# Designing an antibody Fv against a Terrabacteria RNA-binding protein

Target, an RNA-binding protein from the Terrabacteria group, possibly a single domain (residues unprefixed): MINFKLETEYIELNKLLKVTQICSSGGIANHLITDKLVRVDGEIETRKRCKIRSGQRVTYKNKSILVE

Starting binder (heavy chain H: and light chain L:, each numbered sequentially): VH: QVQLVQSGAEVKKPGASVKVSCKASGYTSTNVYDHWVRQAPGQGLEWMGTINQLTGYINYAQKFQGRVSMTRDTSTSTVYMELSSLRYEDTAVYYCARGEVTYRYGPNAGALSRLDYWGQGTLVTVSS VL: QSVLTQPASVSGSPGQSITISCTGTSSDVGYSNFVSWYQQHPGKAPKLMIYEVSKRPSGVSSRFSGSKSGNTASLTISGLQAEDEADYYCFSPGVNGKYVFGGGTKLTVL

Folding the sequences together gives this model.
Amino acid sequence: MINFKLETEYIELNKLLKVTQICSSGGIANHLITDKLVRVDGEIETRKRCKIRSGQRVTYKNKSILVE
Amino acid sequence: QVQLVQSGAEVKKPGASVKVSCKASGYTSTNVYDHWVRQAPGQGLEWMGTINQLTGYINYAQKFQGRVSMTRDTSTSTVYMELSSLRYEDTAVYYCARGEVTYRYGPNAGALSRLDYWGQGTLVTVSS
Amino acid sequence: QSVLTQPASVSGSPGQSITISCTGTSSDVGYSNFVSWYQQHPGKAPKLMIYEVSKRPSGVSSRFSGSKSGNTASLTISGLQAEDEADYYCFSPGVNGKYVFGGGTKLTVL
């Protein structure tokens, strides 16, 4: 479980995967998202720049991010 | 309680490589960076690089890019630092240090760490 | 590779307060509120004294405090004691995910 501190209104999903070092680049993050490998609050998300806000949970494989 | 125990002192010739190990015990989380820091005799601390245990992310200091390799063995809770093409100026005490990663976005953006726990240090002497 | 600027040495008498500065750039010290400070006695591994600019780990005396303004972080030791005589290093992440130490400050207690 990654606890992620959000000090802005939102973070884009592709940036979240990069900042948490799940992905080494935004391009890899975009690829995972469009390939339906990423879930937001349990649902598959394909929008690369989906706005993620405090209280949401993002999952990829065995990794989970709680945005706080 | 977290303990970091490093492998023993080494004497190497110029041009050789050295691999130092750092075994963690008393540890319950994988959300950590393991950093390597060296200190030449009478000198200050020098950051060499880090590895994120959870994600496998690696970042090396520019100075060591191409000569340093950091690896992990999660089954034994051990990290390794290998420094190749050794020179006399690589004589130093090499420390591993561990810190919990803080993930933030905003004024304090990034995957950030401090150095909470330190190994005892490993003296590497490069001499002919 | 960059090095954060610290005074080479500082000194004080028992009971005094002293301050050690750590100056970097907008790409490191000025970039984040994640500056940390380490105390090192001779022959020993460093010990974390202050993290996130001003926070103290459990077991560190409240005589140690930290602050930051712009590109300069500061460590203040009040009520100086003989055991405070050591080398002190600041440490900061940078925008590129690389980290940098200060050059170190030798504190002498007179």

All structures and binding outcomes here are computed predictions, not measurements.

## 1. H:Y103N

Problem: Would H:Y103N, in CDR-H3, strengthen the binder's grip on the target?

Solution: No, the predicted grip is far weaker. H:Y103 rests against I2, F4 and T20 and makes a backbone hydrogen bond with K5. With asparagine, the binder cannot be placed reliably. A small polar side chain probably covers this largely hydrophobic patch poorly.

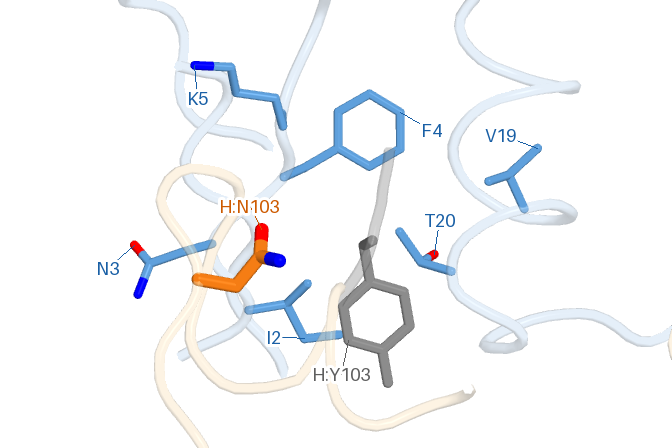
H:Y103N overlaid on the earlier pose near I2, F4 and T20, with the old side chain gray, the new one orange and target residues blue. Dashes in these pictures mark polar contacts in a single prediction; some don't hold up in repeat predictions, and the text doesn't count them.

## 2. H:Y33P

Problem: Imagine a variant differing from the reference, the best design so far, only by H:Y33P in CDR-H1. How would its affinity compare?

Solution: Predicted affinity is much lower. H:Y33 lies against Q21 and hydrogen-bonds to it, whereas the variant has no dependable binding position. Proline cannot supply that bond and may also distort the backbone.

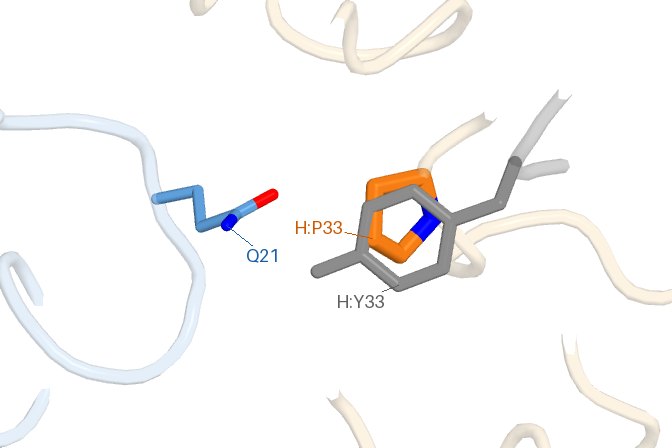
H:Y33P beside target Q21.

## 3. H:Y33H

Problem: Does H:Y33H weaken binding?

Solution: No, it strengthens predicted binding. Histidine gives up tyrosine's packing against Q21 but keeps the hydrogen bond, and H:Y57 gains contact with S24. The smaller polar ring may let neighboring residues settle more closely. This variant becomes the reference.

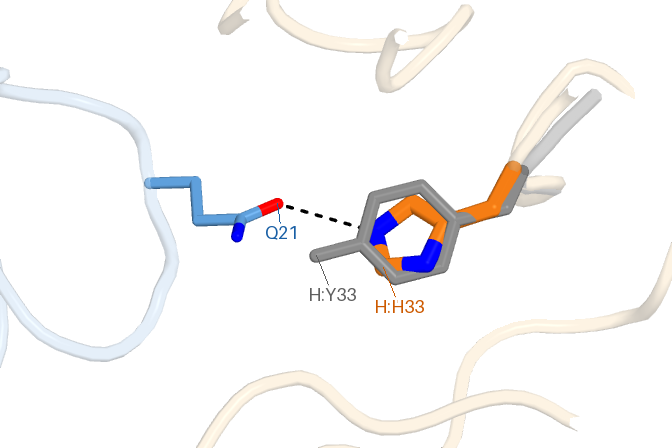
H:Y33H beside target Q21.

## 4. H:Y57T

Problem: Is H:Y57T, in CDR-H2, a gain, a loss or neutral for binding?

Solution: A predicted loss. Tyrosine leans on Q21 and S24, while threonine makes no lasting contact, probably for lack of reach. The binder shifts: H:H33 and H:N52 lose their hydrogen bonds to Q21, and H:L54 trades I2 for Q21. New contacts with N3, from H:E100 and H:T102, apparently do not compensate.

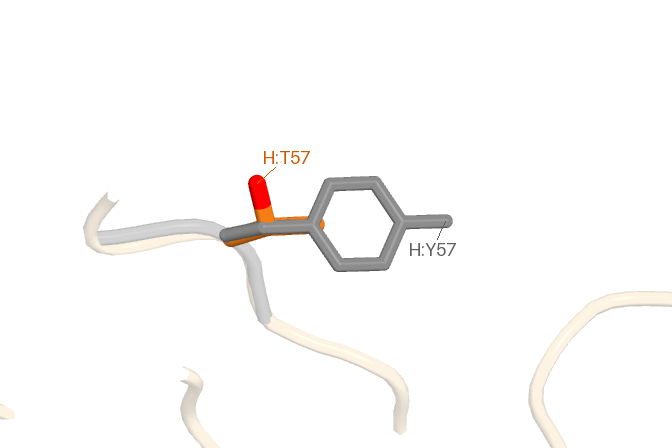
H:Y57T with the old binder overlaid on the new pose and no target residue near enough to draw.

## 5. H:Y57H

Problem: What is the binding outcome of H:Y57H?

Solution: A large predicted reduction. Histidine also fails to hold Q21 and S24, so a ring alone seems insufficient. The H:H33 bond to Q21 and the H:T55 contact with I22 disappear. H:R104 gains contact with E7, but L:K55 comes near K5, bringing two positive charges together.

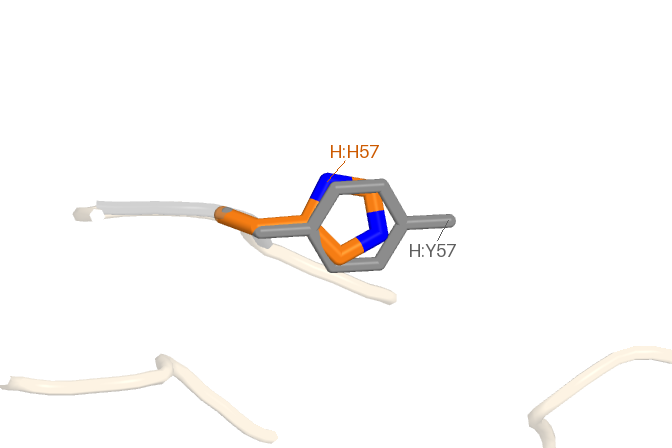
H:Y57H with the old binder overlaid on the new pose and no target residue near enough to draw.

## 6. H:N52Y

Problem: Would H:N52Y, in CDR-H2, make the binder better?

Solution: Probably not; the prediction looks much worse. Asparagine's compact amide hydrogen-bonds to Q21, and with tyrosine the modelled complex becomes uncertain. The bulky ring may crowd the residues gathered around that glutamine.

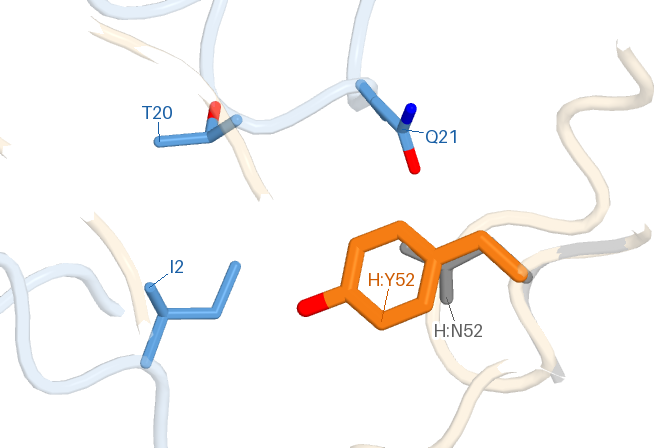
H:N52Y overlaid on the earlier pose near I2, T20 and Q21.

## 7. H:R104Y and H:G106R

Problem: Would H:R104Y and H:G106R together, both in CDR-H3, tighten the grip?

Solution: No, they loosen it in the prediction. H:R104 lies against K5, whereas tyrosine only brushes F4, K5 and E7. H:G106 grazes E7 and T8, and its replacement grazes only E7. H:Y105, between them, loses its backbone hydrogen bond to E7. The loop may be displaced, though neither change can be blamed alone.

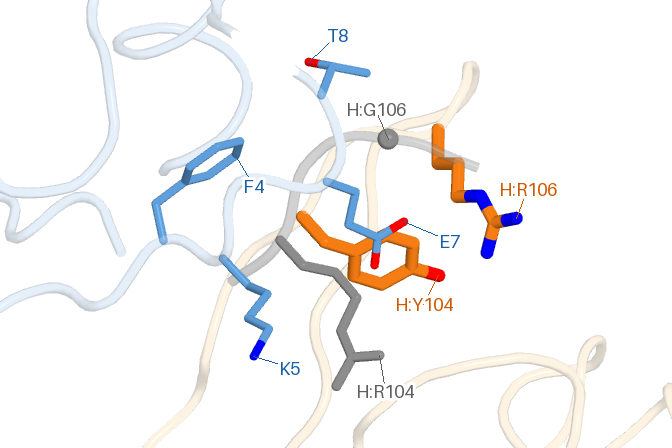
H:R104Y and H:G106R near F4, K5, E7 and T8.

## 8. H:A111P

Problem: Suppose only H:A111P, in CDR-H3, separates a variant from the reference. How would its affinity compare?

Solution: Modelled affinity is lower. Alanine and proline both sit against Q21, so the contacts do not explain the drop. Proline's rigid backbone might strain the loop.

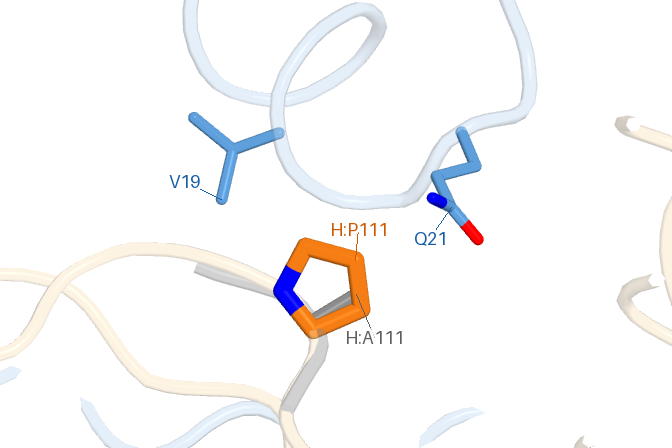
H:A111P near V19 and Q21.

## 9. H:Y105F and H:P107F

Problem: Does pairing H:Y105F with H:P107F, both in CDR-H3, weaken binding?

Solution: Yes, it is predicted to. H:F105 keeps tyrosine's contacts with F4, L6 and I11 and its backbone bonds to K5 and E7, and adds K15. H:F107, however, loses proline's contact with E7. Losing the proline may alter the loop's shape, but the two effects cannot be separated.

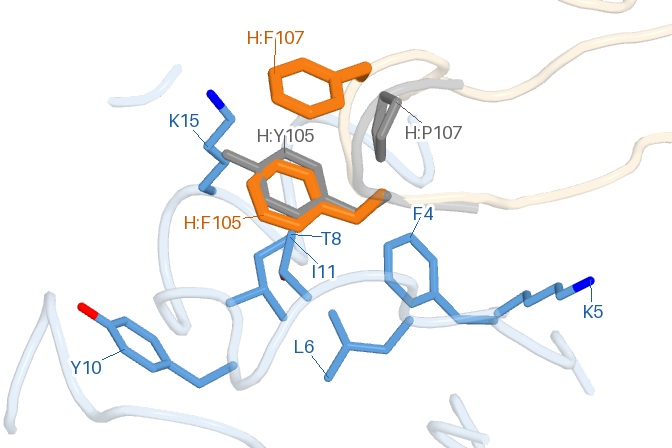
H:Y105F and H:P107F with target residues including F4, L6, I11 and K15.

## 10. H:S29F

Problem: Would you label H:S29F, in CDR-H1, a gain, a loss or neutral?

Solution: A predicted gain. Neither serine nor phenylalanine touches the target consistently, so direct contacts offer no explanation. Antibodies often bury a hydrophobic residue here to support CDR-H1, and phenylalanine may play that role. The change is carried forward alongside H:Y33H.

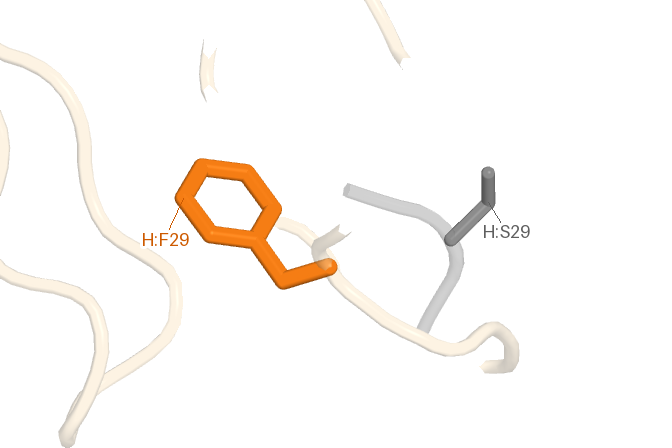
H:S29F, with no target residue near enough to draw.

## 11. H:Y105H

Problem: What does H:Y105H do to binding?

Solution: It brings a large predicted reduction. In the current reference, H:Y105 covers F4, L6, I11 and K15. Histidine keeps only F4 and touches E7 and T8 instead. Its backbone bonds to K5 and E7 vanish, as does that of H:Y103 to K5. A smaller, more polar ring seems ill suited to this hydrophobic surface.

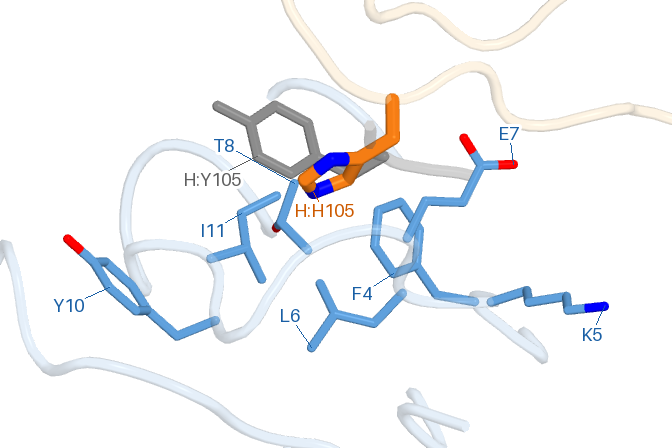
H:Y105H near F4, L6, E7, T8 and I11.

## 12. H:H33G and H:Y103F

Problem: Would combining H:H33G and H:Y103F improve the binder?

Solution: Probably not; it is computed to be far worse, with no trustworthy arrangement on the target. Glycine removes the side chain that bonds to Q21, while phenylalanine removes the hydroxyl from the ring against I2, F4 and T20. Either or both could be responsible.

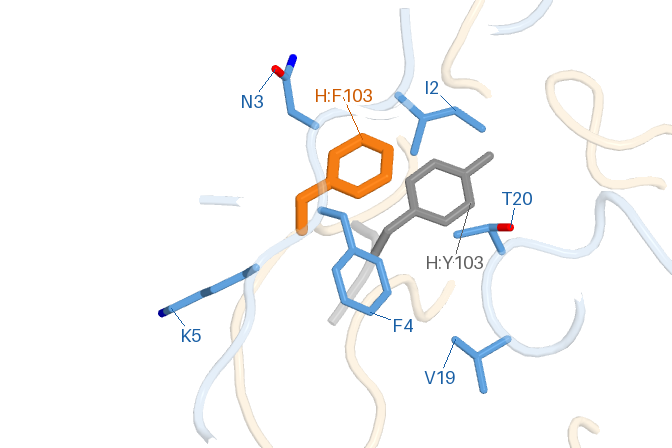
H:Y103F overlaid on the earlier pose near I2, F4 and T20.

## 13. H:Y103L

Problem: Would H:Y103L give the binder a firmer hold?

Solution: No, the expected hold is much weaker. As with asparagine, the binder's placement becomes unreliable. Leucine is hydrophobic, so that property alone seems insufficient: I2, F4 and T20 may need tyrosine's broad, flat shape.

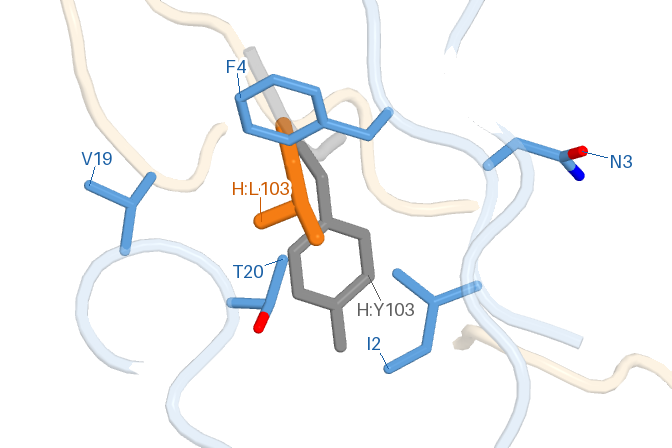
H:Y103L near I2, F4, V19 and T20.

## 14. H:G110S

Problem: Picture the reference with just H:G110S, in CDR-H3. How would affinity compare?

Solution: Predicted affinity is lower. Both residues only skim V19, yet the backbone bonds from H:Y103 to K5 and from H:Y105 to K5 and E7 are lost. Glycine may permit a loop shape that aligns those backbones.

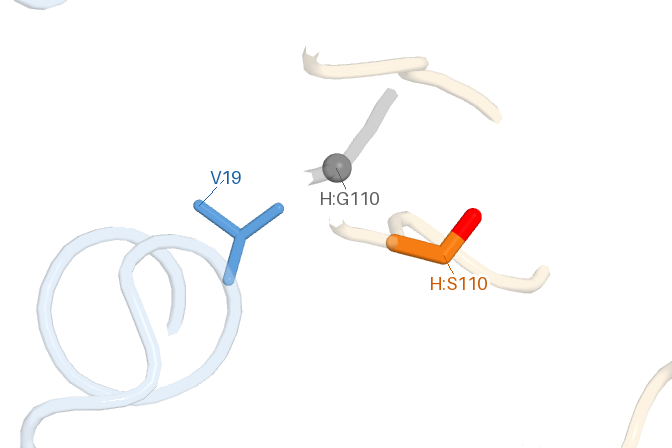
H:G110S beside target V19.

## 15. H:L54I and H:Y105M

Problem: Do H:L54I, in CDR-H2, and H:Y105M together weaken binding?

Solution: Yes, greatly, according to the prediction. Isoleucine keeps leucine's contact with I2. Methionine retains F4, L6 and I11 and swaps K15 for T8, but the backbone bonds to K5 and E7 disappear, including the one from H:Y103. A flexible side chain may anchor the loop less well than a large ring, although H:L54I could also contribute.

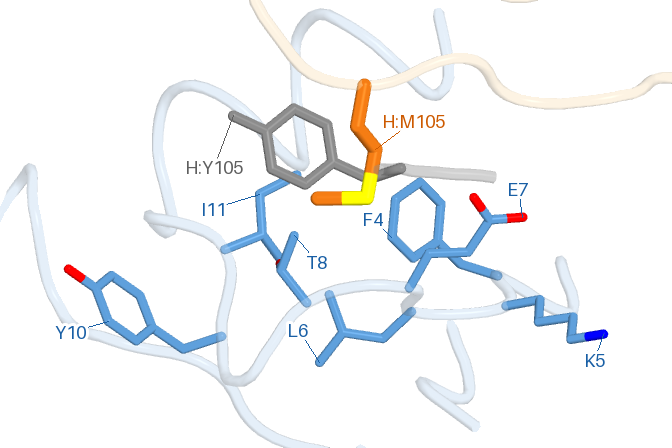
H:Y105M near F4, L6, T8 and I11.

## 16. H:R104K and H:Y105W

Problem: Is the variant with H:R104K and H:Y105W a gain, a loss or neutral?

Solution: A predicted gain. Tryptophan keeps tyrosine's contacts and both backbone bonds, and extends to T8 and V19. Lysine still lies against K5, without arginine's close approach of like charges. Fuller hydrophobic coverage and less repulsion may each help, but neither is tested alone. Both changes join the reference.

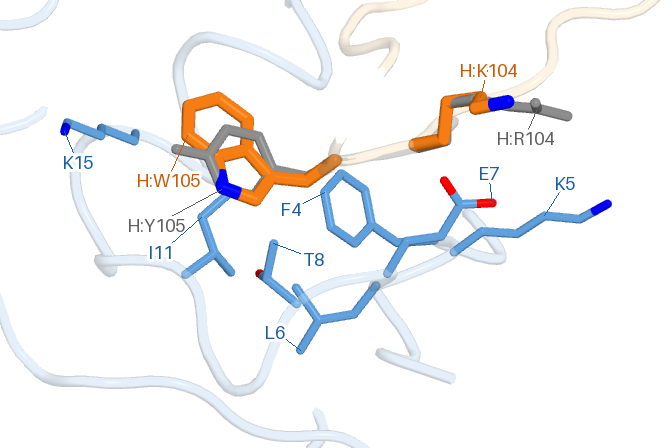
H:R104K and H:Y105W near F4, K5, L6, T8, I11 and K15.

## 17. H:T55N

Problem: How does binding respond to H:T55N, in CDR-H2?

Solution: With a large predicted reduction. Threonine hydrogen-bonds to the backbone of Q21 and nestles against Q21, I22 and K63. Asparagine keeps only a hydrogen bond to Q21. The binder shifts, H:H33 and H:N52 lose their bonds to Q21, and H:L54 leaves I2. Threonine's short, branched shape probably helps seat this loop.

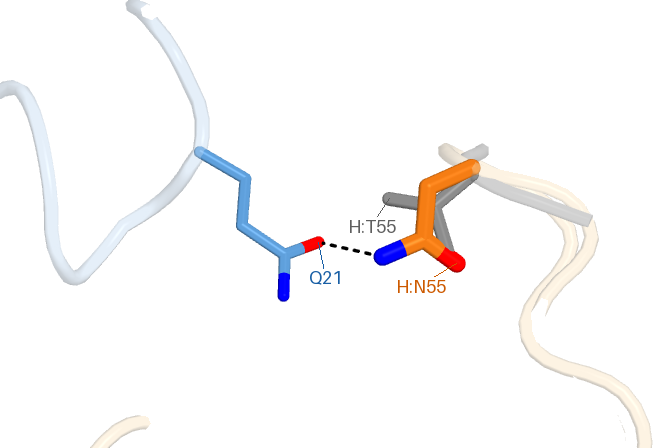
H:T55N beside Q21, with the old binder overlaid on the new pose.

## What this target wants from a binder

The best design is variant 16, carrying H:S29F, H:Y33H, H:R104K and H:Y105W. Its interface is modelled with confidence, and its predicted binding is far better than that of the starting design.

Final sequence: VH: QVQLVQSGAEVKKPGASVKVSCKASGYTFTNVHDHWVRQAPGQGLEWMGTINQLTGYINYAQKFQGRVSMTRDTSTSTVYMELSSLRYEDTAVYYCARGEVTYKWGPNAGALSRLDYWGQGTLVTVSS VL: QSVLTQPASVSGSPGQSITISCTGTSSDVGYSNFVSWYQQHPGKAPKLMIYEVSKRPSGVSSRFSGSKSGNTASLTISGLQAEDEADYYCFSPGVNGKYVFGGGTKLTVL

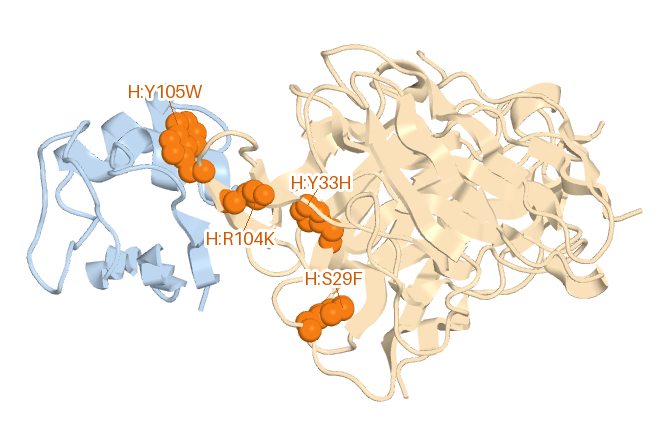
The final complex, with the target pale blue, the binder pale orange and side chains that differ from the start as orange spheres.

The predictions favor two anchors, both on the heavy chain. In the first, CDR-H3 pairs its backbone with K5 and E7 while large aromatic side chains cover hydrophobic surface: tyrosine at H:103 against I2, F4 and T20, and tryptophan at H:105 against F4, L6, I11 and V19. That tryptophan is favored together with lysine at H:104.

The second anchor surrounds Q21. It favors histidine at H:33, asparagine at H:52 and threonine at H:55 as compact hydrogen-bonding partners, with tyrosine at H:57 and alanine at H:111 alongside and H:L54 against I2. Away from the target, phenylalanine is preferred over serine at H:29.

The predictions discourage smaller side chains at H:57, H:103 and H:105, bulk at H:52, asparagine at H:55, and proline at H:33 or H:111. They also favor keeping H:G110, a reminder that a residue with little target contact can still matter to the hydrogen bonds of its loop.